The target is thymidylate kinase from an Acidobacteriota bacterium.

Target sequence: MGTLVALEGIDGSGKSTQASLLNDQLRDRGFDSVVFREPGDSVFGDKLRQQFRDGRTISAKEEARLFIEDRRIDVNENIRPALVAGKVVVMDRYYFSTMAYQGALGLNTYQLQKTNELFAPKPDLTLILDLPAETSAERIRAARGLPDSYEGTEYLRRVRELFLEFCGSDVVAVDAETEVGELSAKILRKVLAVVEGP

Starting nanobody, numbered sequentially along the chain: QVQLVESGGGLVQAGGSLRLSCAASGFIVSNYVMAWFRRAPGKEREFVAAILWGSDYTFYTDSVKGRFTISRDHAKNTVSLQMNSLRPEDTAVYYCAAYGHGFGGGELYLYWGQGTRVTVSA

A model of the two together, with the target as the first chain:
Amino acid sequence: MGTLVALEGIDGSGKSTQASLLNDQLRDRGFDSVVFREPGDSVFGDKLRQQFRDGRTISAKEEARLFIEDRRIDVNENIRPALVAGKVVVMDRYYFSTMAYQGALGLNTYQLQKTNELFAPKPDLTLILDLPAETSAERIRAARGLPDSYEGTEYLRRVRELFLEFCGSDVVAVDAETEVGELSAKILRKVLAVVEGP
Amino acid sequence: QVQLVESGGGLVQAGGSLRLSCAASGFIVSNYVMAWFRRAPGKEREFVAAILWGSDYTFYTDSVKGRFTISRDHAKNTVSLQMNSLRPEDTAVYYCAAYGHGFGGGELYLYWGQGTRVTVSA
Repeated sequence: MGTLVALEGIDGSGKSTQASLLNDQLRDRGFDSVVFREPGDSVFGDKLRQQFRDGRTISAKEEARLFIEDRRIDVNENIRPALVAGKVVVMDRYYFSTMAYQGALGLNTYQLQKTNELFAPKPDLTLILDLPAETSAERIRAARGLPDSYEGTEYLRRVRELFLEFCGSDVVAVDAETEVGELSAKILRKVLAVVEGP
Repeated sequence: QVQLVESGGGLVQAGGSLRLSCAASGFIVSNYVMAWFRRAPGKEREFVAAILWGSDYTFYTDSVKGRFTISRDHAKNTVSLQMNSLRPEDTAVYYCAAYGHGFGGGELYLYWGQGTRVTVSA
């Protein structure tokens, strides 16, 4: 059976870059690793991307449903087959993202977790790439159009708080407000501890 | 179409109270941060208060904490700003705003009302 690792965090925390670096470093060490990102290429993922282009015109509950349906396809077509093949699977966002982002809009995070865990494999390790909301907003230009003295961080701050609330034995926060290489080394060290041990 | 319509502005003596309202239409408010900004004469527009409609989480600029209360009314689809213990420096045009991010913190969707004037006399 393979190993499942998820990289999570608010926007601008460097998840995609870190997932790619982790995958390269694992392969350099002889591991058969693969990266998947959510939302994927499903019709449900396409609907979500359209919502982001056209504005959020559907409820948080419907957003969550679309993410869950996209994830069902990702699990059936990508994640579970790769785990069965003994691969190290690195997720660029997973169901903790649904819990954090839709939870910040008022949905019950415990219920979201239960729904996802009925079908989605639990990660052996989840890393929250933790970043202050203000830094995230700057990196993604989230406040473009708002007054210069206002960063518009309320949503991102709530999302960050929720990610940190999820931390436990298998869900670990790492400081993402560091240089890319330093962060990459921290991530690799934590992932190797799971992949190599026991 | 998205519309934000403010009301409740006026003239009030220092120490008094006013309640501003913002009627929202044309979008799903529960996905948005609803906010009040103000522009004093000769100054830039500044943040006053915000609410995450769906979670009822509120935020305030320091100068209004304890004096102003932002709230929402699901039945009327409105956000309100209760302003107590008003001071002359609270004199401004107050603007309702709605903004939201796509999942993953993408593009900002930003809408503004036309504003309502508040004048606080000494």

All structures and outcomes here are computed predictions, and none has been checked by experiment.

## Mutant 1: V33W

Q: What does V33W, in the binder's CDR1, do to the starting design?

A: The predicted effect is strongly negative. Val33 only grazes the target's Tyr155, and with tryptophan there the binder cannot be placed reliably. The indole is probably too large for the space. The starting sequence remains the working design.

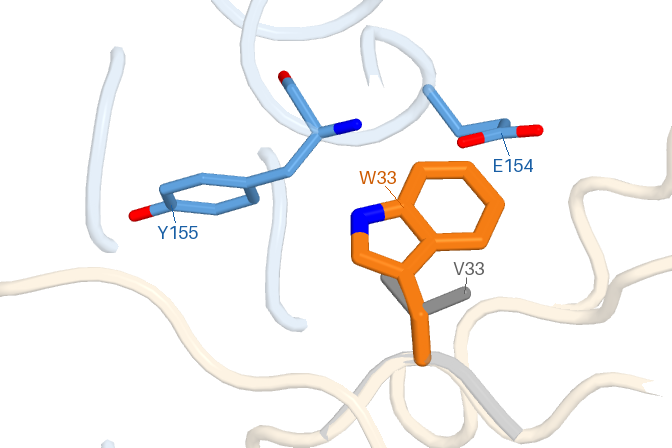
V33W is overlaid on the earlier pose, with the old side chain in gray, the new one in orange, and target Glu154 and Tyr155 in blue. Only one of the repeated predictions is pictured each time, with dashes for its possible hydrogen bonds; the discussion ignores those that don't recur across predictions.

## Mutant 2: S55Y

Q: How does S55Y in CDR2 fare?

A: It comes out far behind in the prediction and is dropped. Ser55 hydrogen-bonds to the backbone of target Ala104, whereas the mutant has no dependable binding mode. Tyrosine also carries a hydroxyl, but its long side chain likely cannot sit so close to the target's main chain.

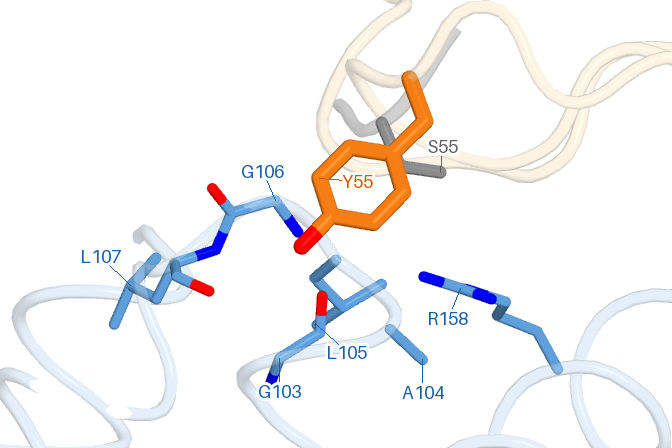
S55Y is overlaid on the earlier pose, near target Ala104, Leu105 and Arg158.

## Mutant 3: Y57F

Q: What happens when Y57F removes a hydroxyl from CDR2?

A: The swap is predicted to be beneficial. Tyr57 rests against target Arg158, while Phe57 lies against both Arg158 and Glu161. The pose also shifts. The binder's Val33 and Arg45 gain contact with target Glu154 and Tyr150, respectively, and its Tyr99 trades a hydrogen bond to Tyr150 for one to the Glu154 backbone. Binder Asn31 loses its bond to target Ala60, and binder Phe47 leaves Tyr150. The benefit may owe as much to this resettling as to the ring itself. Y57F enters the working design.

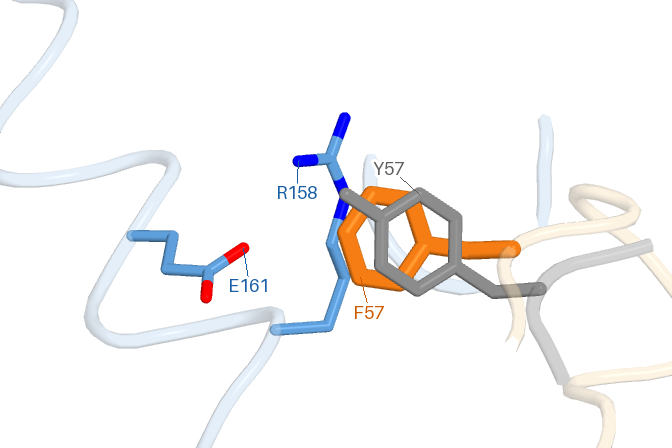
Y57F is shown beside target Arg158 and Glu161.

## Mutant 4: H101P/L110N

Q: What comes of changing CDR3 with H101P/L110N?

A: The pair comes out ahead in the prediction, and both swaps are kept. Pro101 retains the histidine's backbone hydrogen bond to target Arg56 and its contact with Tyr155, though not the one with Leu105. Neither residue at binder position 110 touches the target consistently. The contacts do not explain the gain. Proline may stiffen the loop in a useful shape, but neither swap can be credited alone.

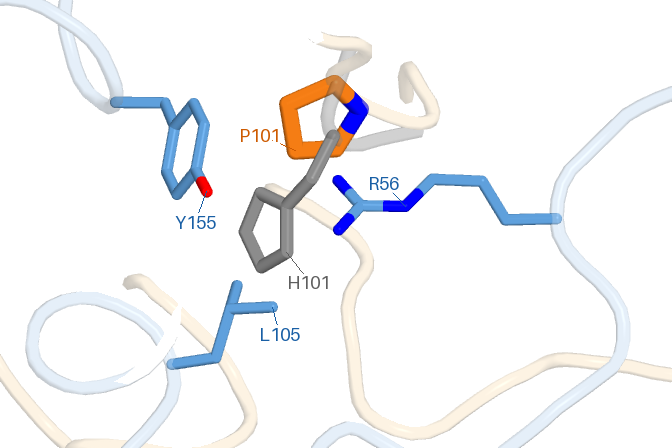
H101P is shown with target Arg56, Leu105 and Tyr155.

## Mutant 5: F57P

Q: How does proline behave in CDR2, as F57P?

A: It is predicted to destabilize the complex severely. Phe57 lies against target Arg158, and with proline no credible pose emerges. Proline removes the aromatic face and restricts the backbone, either of which could be responsible. Phe57 stays.

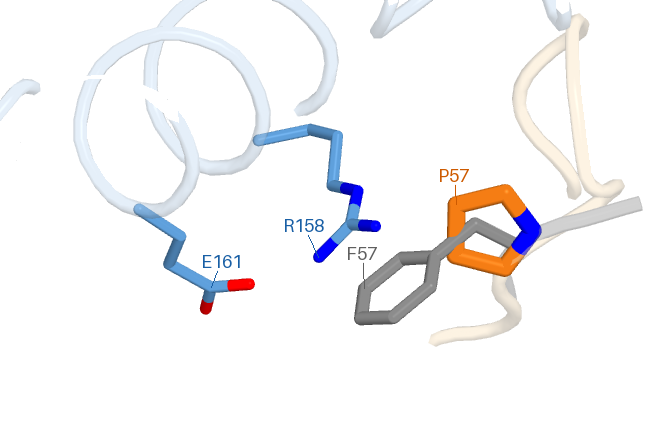
F57P is overlaid on the earlier pose beside target Arg158 and Glu161.

## Mutant 6: N31S/Y99F

Q: What is the effect of two modest chemical changes, N31S/Y99F?

A: The predicted effect is large and negative, so neither is kept. In the working design, Asn31 hydrogen-bonds to the backbone of target Ile58. Binder Tyr99 bonds to the backbone of target Gly152, Glu154 and Tyr155, and to the Glu154 side chain. The mutant's placement is uncertain. Phenylalanine lacks the hydroxyl for that network, a plausible cause, although N31S may contribute.

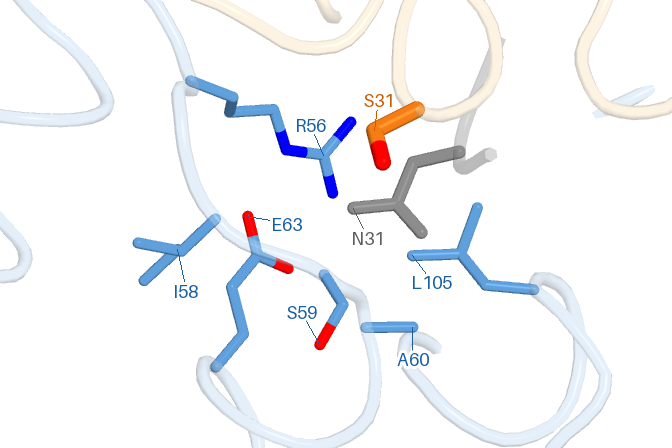
N31S is shown near target Arg56, Ile58, Ser59 and Ala60.

## Mutant 7: G54F/G104L

Q: What if G54F/G104L gives two glycines hydrophobic side chains?

A: The mutant falls far behind in the prediction. Binder Gly54 lightly brushes target Leu105 and Gly106, as binder Gly104 does target Asp11 and Ile140. Once both are enlarged, no convincing complex forms in the model. One or both sites may lack room or need glycine's backbone freedom. The glycines are retained.

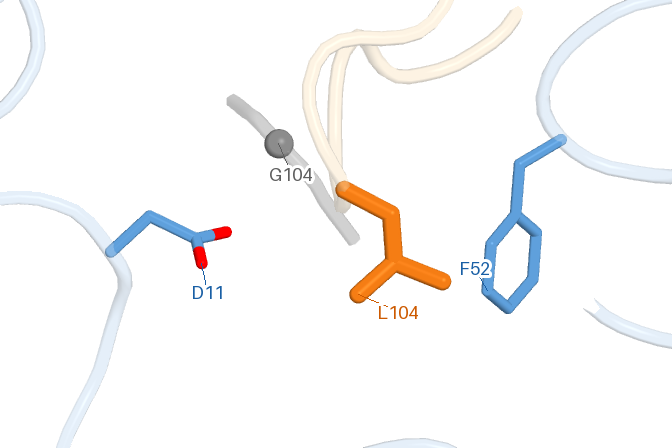
G104L is overlaid on the earlier pose near target Asp11 and Phe52.

## Mutant 8: G102R/G106R

Q: How does CDR3 respond to the added charge of G102R/G106R?

A: The pair is predicted to be highly deleterious and is set aside. Gly102 makes only glancing contact with target Arg56 and Tyr155, and Gly106 with target Ile140 and Arg144. The mutant has no well-defined pose. Each new arginine would sit near one of the target's own, so repulsion may add to crowding.

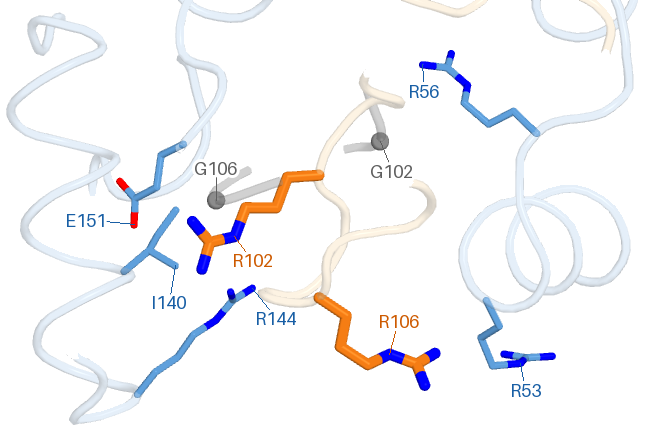
G102R/G106R is overlaid on the earlier pose among target Arg53, Arg56, Ile140, Arg144 and Glu151.

## Mutant 9: L52D/S55Y

Q: What does the CDR2 combination L52D/S55Y do?

A: It is predicted to destabilize the complex greatly. Leu52 nestles against target Glu154, Tyr155 and Arg158, while Ser55 bonds to the target's Ala104 backbone. The mutant adopts a different pose, with Asp52 hydrogen-bonded to target Ser16 and Tyr55 against target Asp11, Phe52, Ile140 and Arg144. Since S55Y alone already fares very poorly, the aspartate's share is unknown. The working design is unchanged.

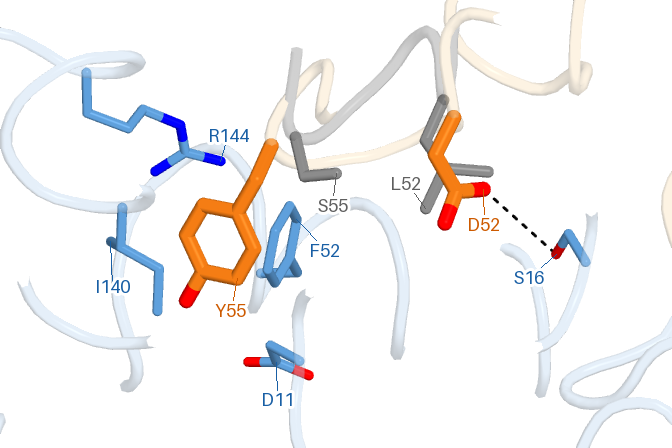
L52D/S55Y is shown with the old binder overlaid on the new pose, near target Asp11, Ser16, Phe52, Ile140 and Arg144.

## Mutant 10: N31V/F103M

Q: Where does N31V/F103M land against the working design?

A: It lands far behind in the prediction and is discarded. Asn31 bonds to the target's Ile58 backbone, and Phe103 sits against target Phe52 and Phe67. The mutant cannot be positioned with confidence. Valine has no hydrogen-bonding side chain, and flexible methionine may suit those aromatic neighbors less well than a ring, so either swap could matter.

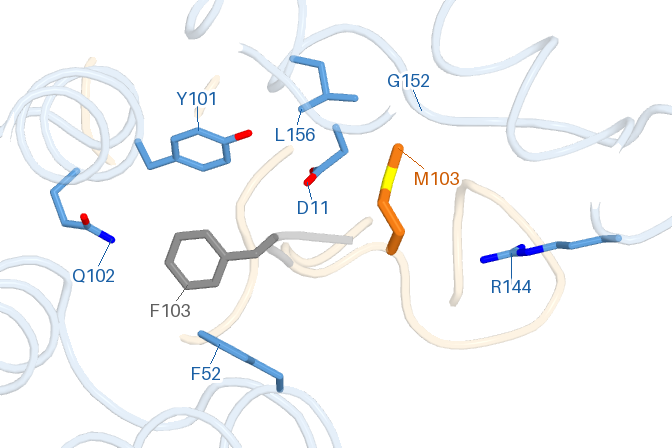
F103M is overlaid on the earlier pose, with target residues including Phe52, Tyr101 and Gln102.

## Mutant 11: L52I/F57Y

Q: What follows from L52I/F57Y, which reshapes one side chain and returns a hydroxyl to another?

A: The predicted effect is positive, and both swaps join the working design. Ile52 keeps the leucine's contacts with target Tyr155 and Arg158 but loses Glu154. Tyr57 still rests on target Arg158 and adds a hydrogen bond to Glu161. Nearby, binder Ser55 now touches target Leu105 and forms a backbone-to-backbone hydrogen bond with it.

Removing the same hydroxyl is favorable in mutant 3. Its value may therefore depend on the residue at position 52 or on the pose, or isoleucine may supply the gain.

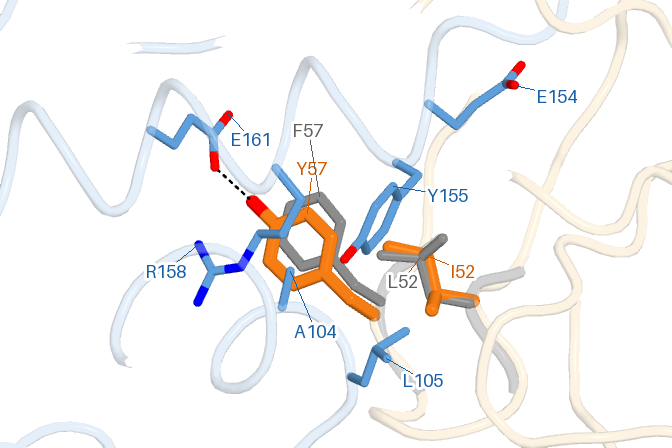
L52I/F57Y is shown with target Leu105, Tyr155, Arg158 and Glu161.

## Mutant 12: A50R/F103S

Q: How does A50R/F103S, enlarging one residue and shrinking another, turn out?

A: It is predicted to be strongly deleterious, and neither swap is adopted. Ala50 sits against target Glu154, and Phe103 against target Phe52, Arg56, Glu63 and Phe67. No trustworthy pose is found for the mutant. Arginine could pair with the glutamate in principle but may not fit, while serine would leave most of the ring's space empty.

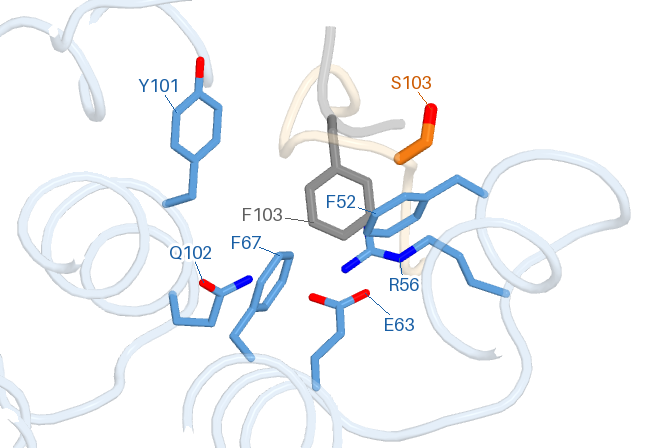
F103S is shown among target Phe52, Arg56, Glu63 and Phe67.

## Mutant 13: S30F/Y99S

Q: What if S30F/Y99S adds a ring to CDR1 and takes one from CDR3?

A: The prediction puts this mutant far behind, and the working design stands. Ser30 only skims target Leu105, whereas Tyr99 is hydrogen-bonded to target Gly152, Glu154 and Tyr155. The mutant's binding mode is unresolved. Serine is probably too short to reach the tyrosine's partners, though Phe30 could also interfere.

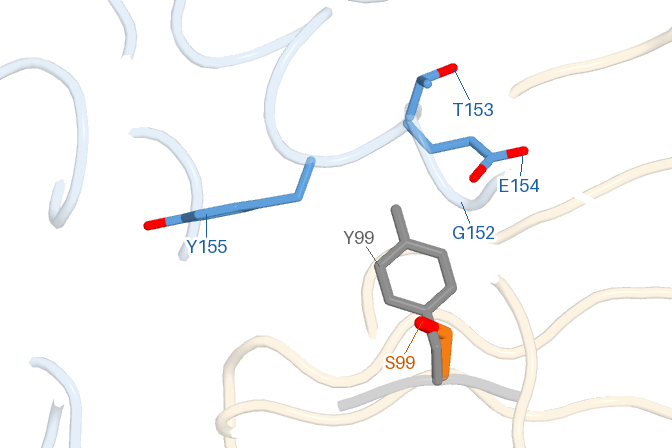
Y99S is overlaid on the earlier pose beside target Gly152 through Tyr155.

## Mutant 14: N31S/Y109K

Q: What is the result of N31S/Y109K?

A: A large destabilization is predicted, so the pair is rejected. In the working design, Tyr109 lies along target Tyr150, Glu151, Gly152 and Glu154, with a main-chain hydrogen bond to Tyr150 and another bond to Glu154. Lys109 instead meets target Asp54 and Gly55 in a shifted pose.

Binder Asn31 by now scarcely reaches target Arg56 and Leu105, while Ser31 contacts Arg56 and bonds to the Ile58 and Ala60 backbone. The binder's Ile28 and Tyr32 also gain contacts, but its Val33 and Ser55 lose target Glu154 and Leu105, respectively. The new CDR1 contacts apparently cannot offset the losses.

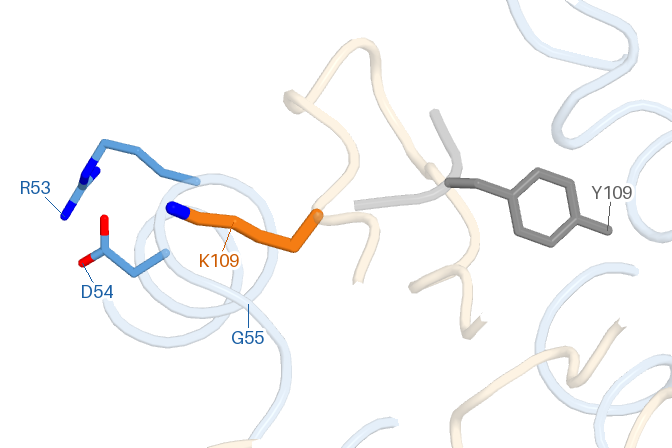
Y109K is shown with the old binder overlaid on the new pose, near target Arg53, Asp54 and Gly55.

## Mutant 15: Y99G

Q: What does Y99G do on its own?

A: Its predicted effect is strongly negative, and Tyr99 stays. Glycine makes no lasting target contact, forfeiting the bonds to target Gly152, Glu154 and Tyr155. Binder Val33 and Ser55 again lose contacts, while binder Phe47, Ile52 and Gly105 pick some up. This single swap isolates the importance of the tyrosine side chain, consistent with the paired mutants carrying phenylalanine or serine there.

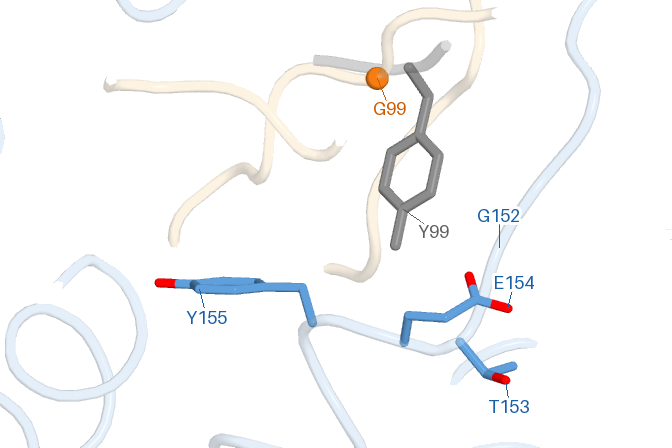
Y99G is shown beside target Gly152 through Tyr155.

## The best design and what the target favors

Mutant 11 is the best overall and comes out far ahead of the start in the prediction, with a confidently modelled interface. Its net changes are L52I/H101P/L110N, since position 57 returns to tyrosine.

Final sequence: QVQLVESGGGLVQAGGSLRLSCAASGFIVSNYVMAWFRRAPGKEREFVAAIIWGSDYTFYTDSVKGRFTISRDHAKNTVSLQMNSLRPEDTAVYYCAAYGPGFGGGELYNYWGQGTRVTVSA

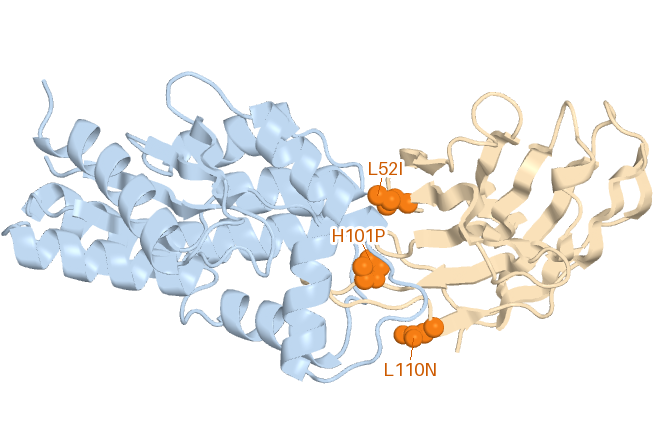
The final complex shows the target in pale blue and the binder in pale orange, with side chains that differ from the start as orange spheres.

The predictions favor a binder that grips the target from Tyr150 to Tyr155. The clearest requirement is tyrosine at binder position 99, whose reach and hydroxyl suit the backbone there and the Glu154 side chain. Binder Tyr109 covers the same stretch, and framework Phe37, Arg45 and Trp112 gather around target Tyr150. An aromatic ring at binder position 103 appears to suit target Phe52 and Phe67, although the evidence for positions 103 and 109 comes only from paired swaps.

In CDR2, the predictions favor a branched hydrophobic residue at 52 against target Tyr155 and Arg158, a small hydrogen-bonding residue at 55 beside target Ala104 and Leu105, and phenylalanine or tyrosine at 57 against Arg158. Proline is accommodated at 101 in CDR3.

They disfavor large rings at binder positions 33 and 55, proline at 57 and removal of the Tyr99 side chain. Paired swaps also caution against charge at 50 or 52, and against bulky or positively charged replacements for the binder's glycines at 54, 102, 104 and 106, where light contact need not mean spare room.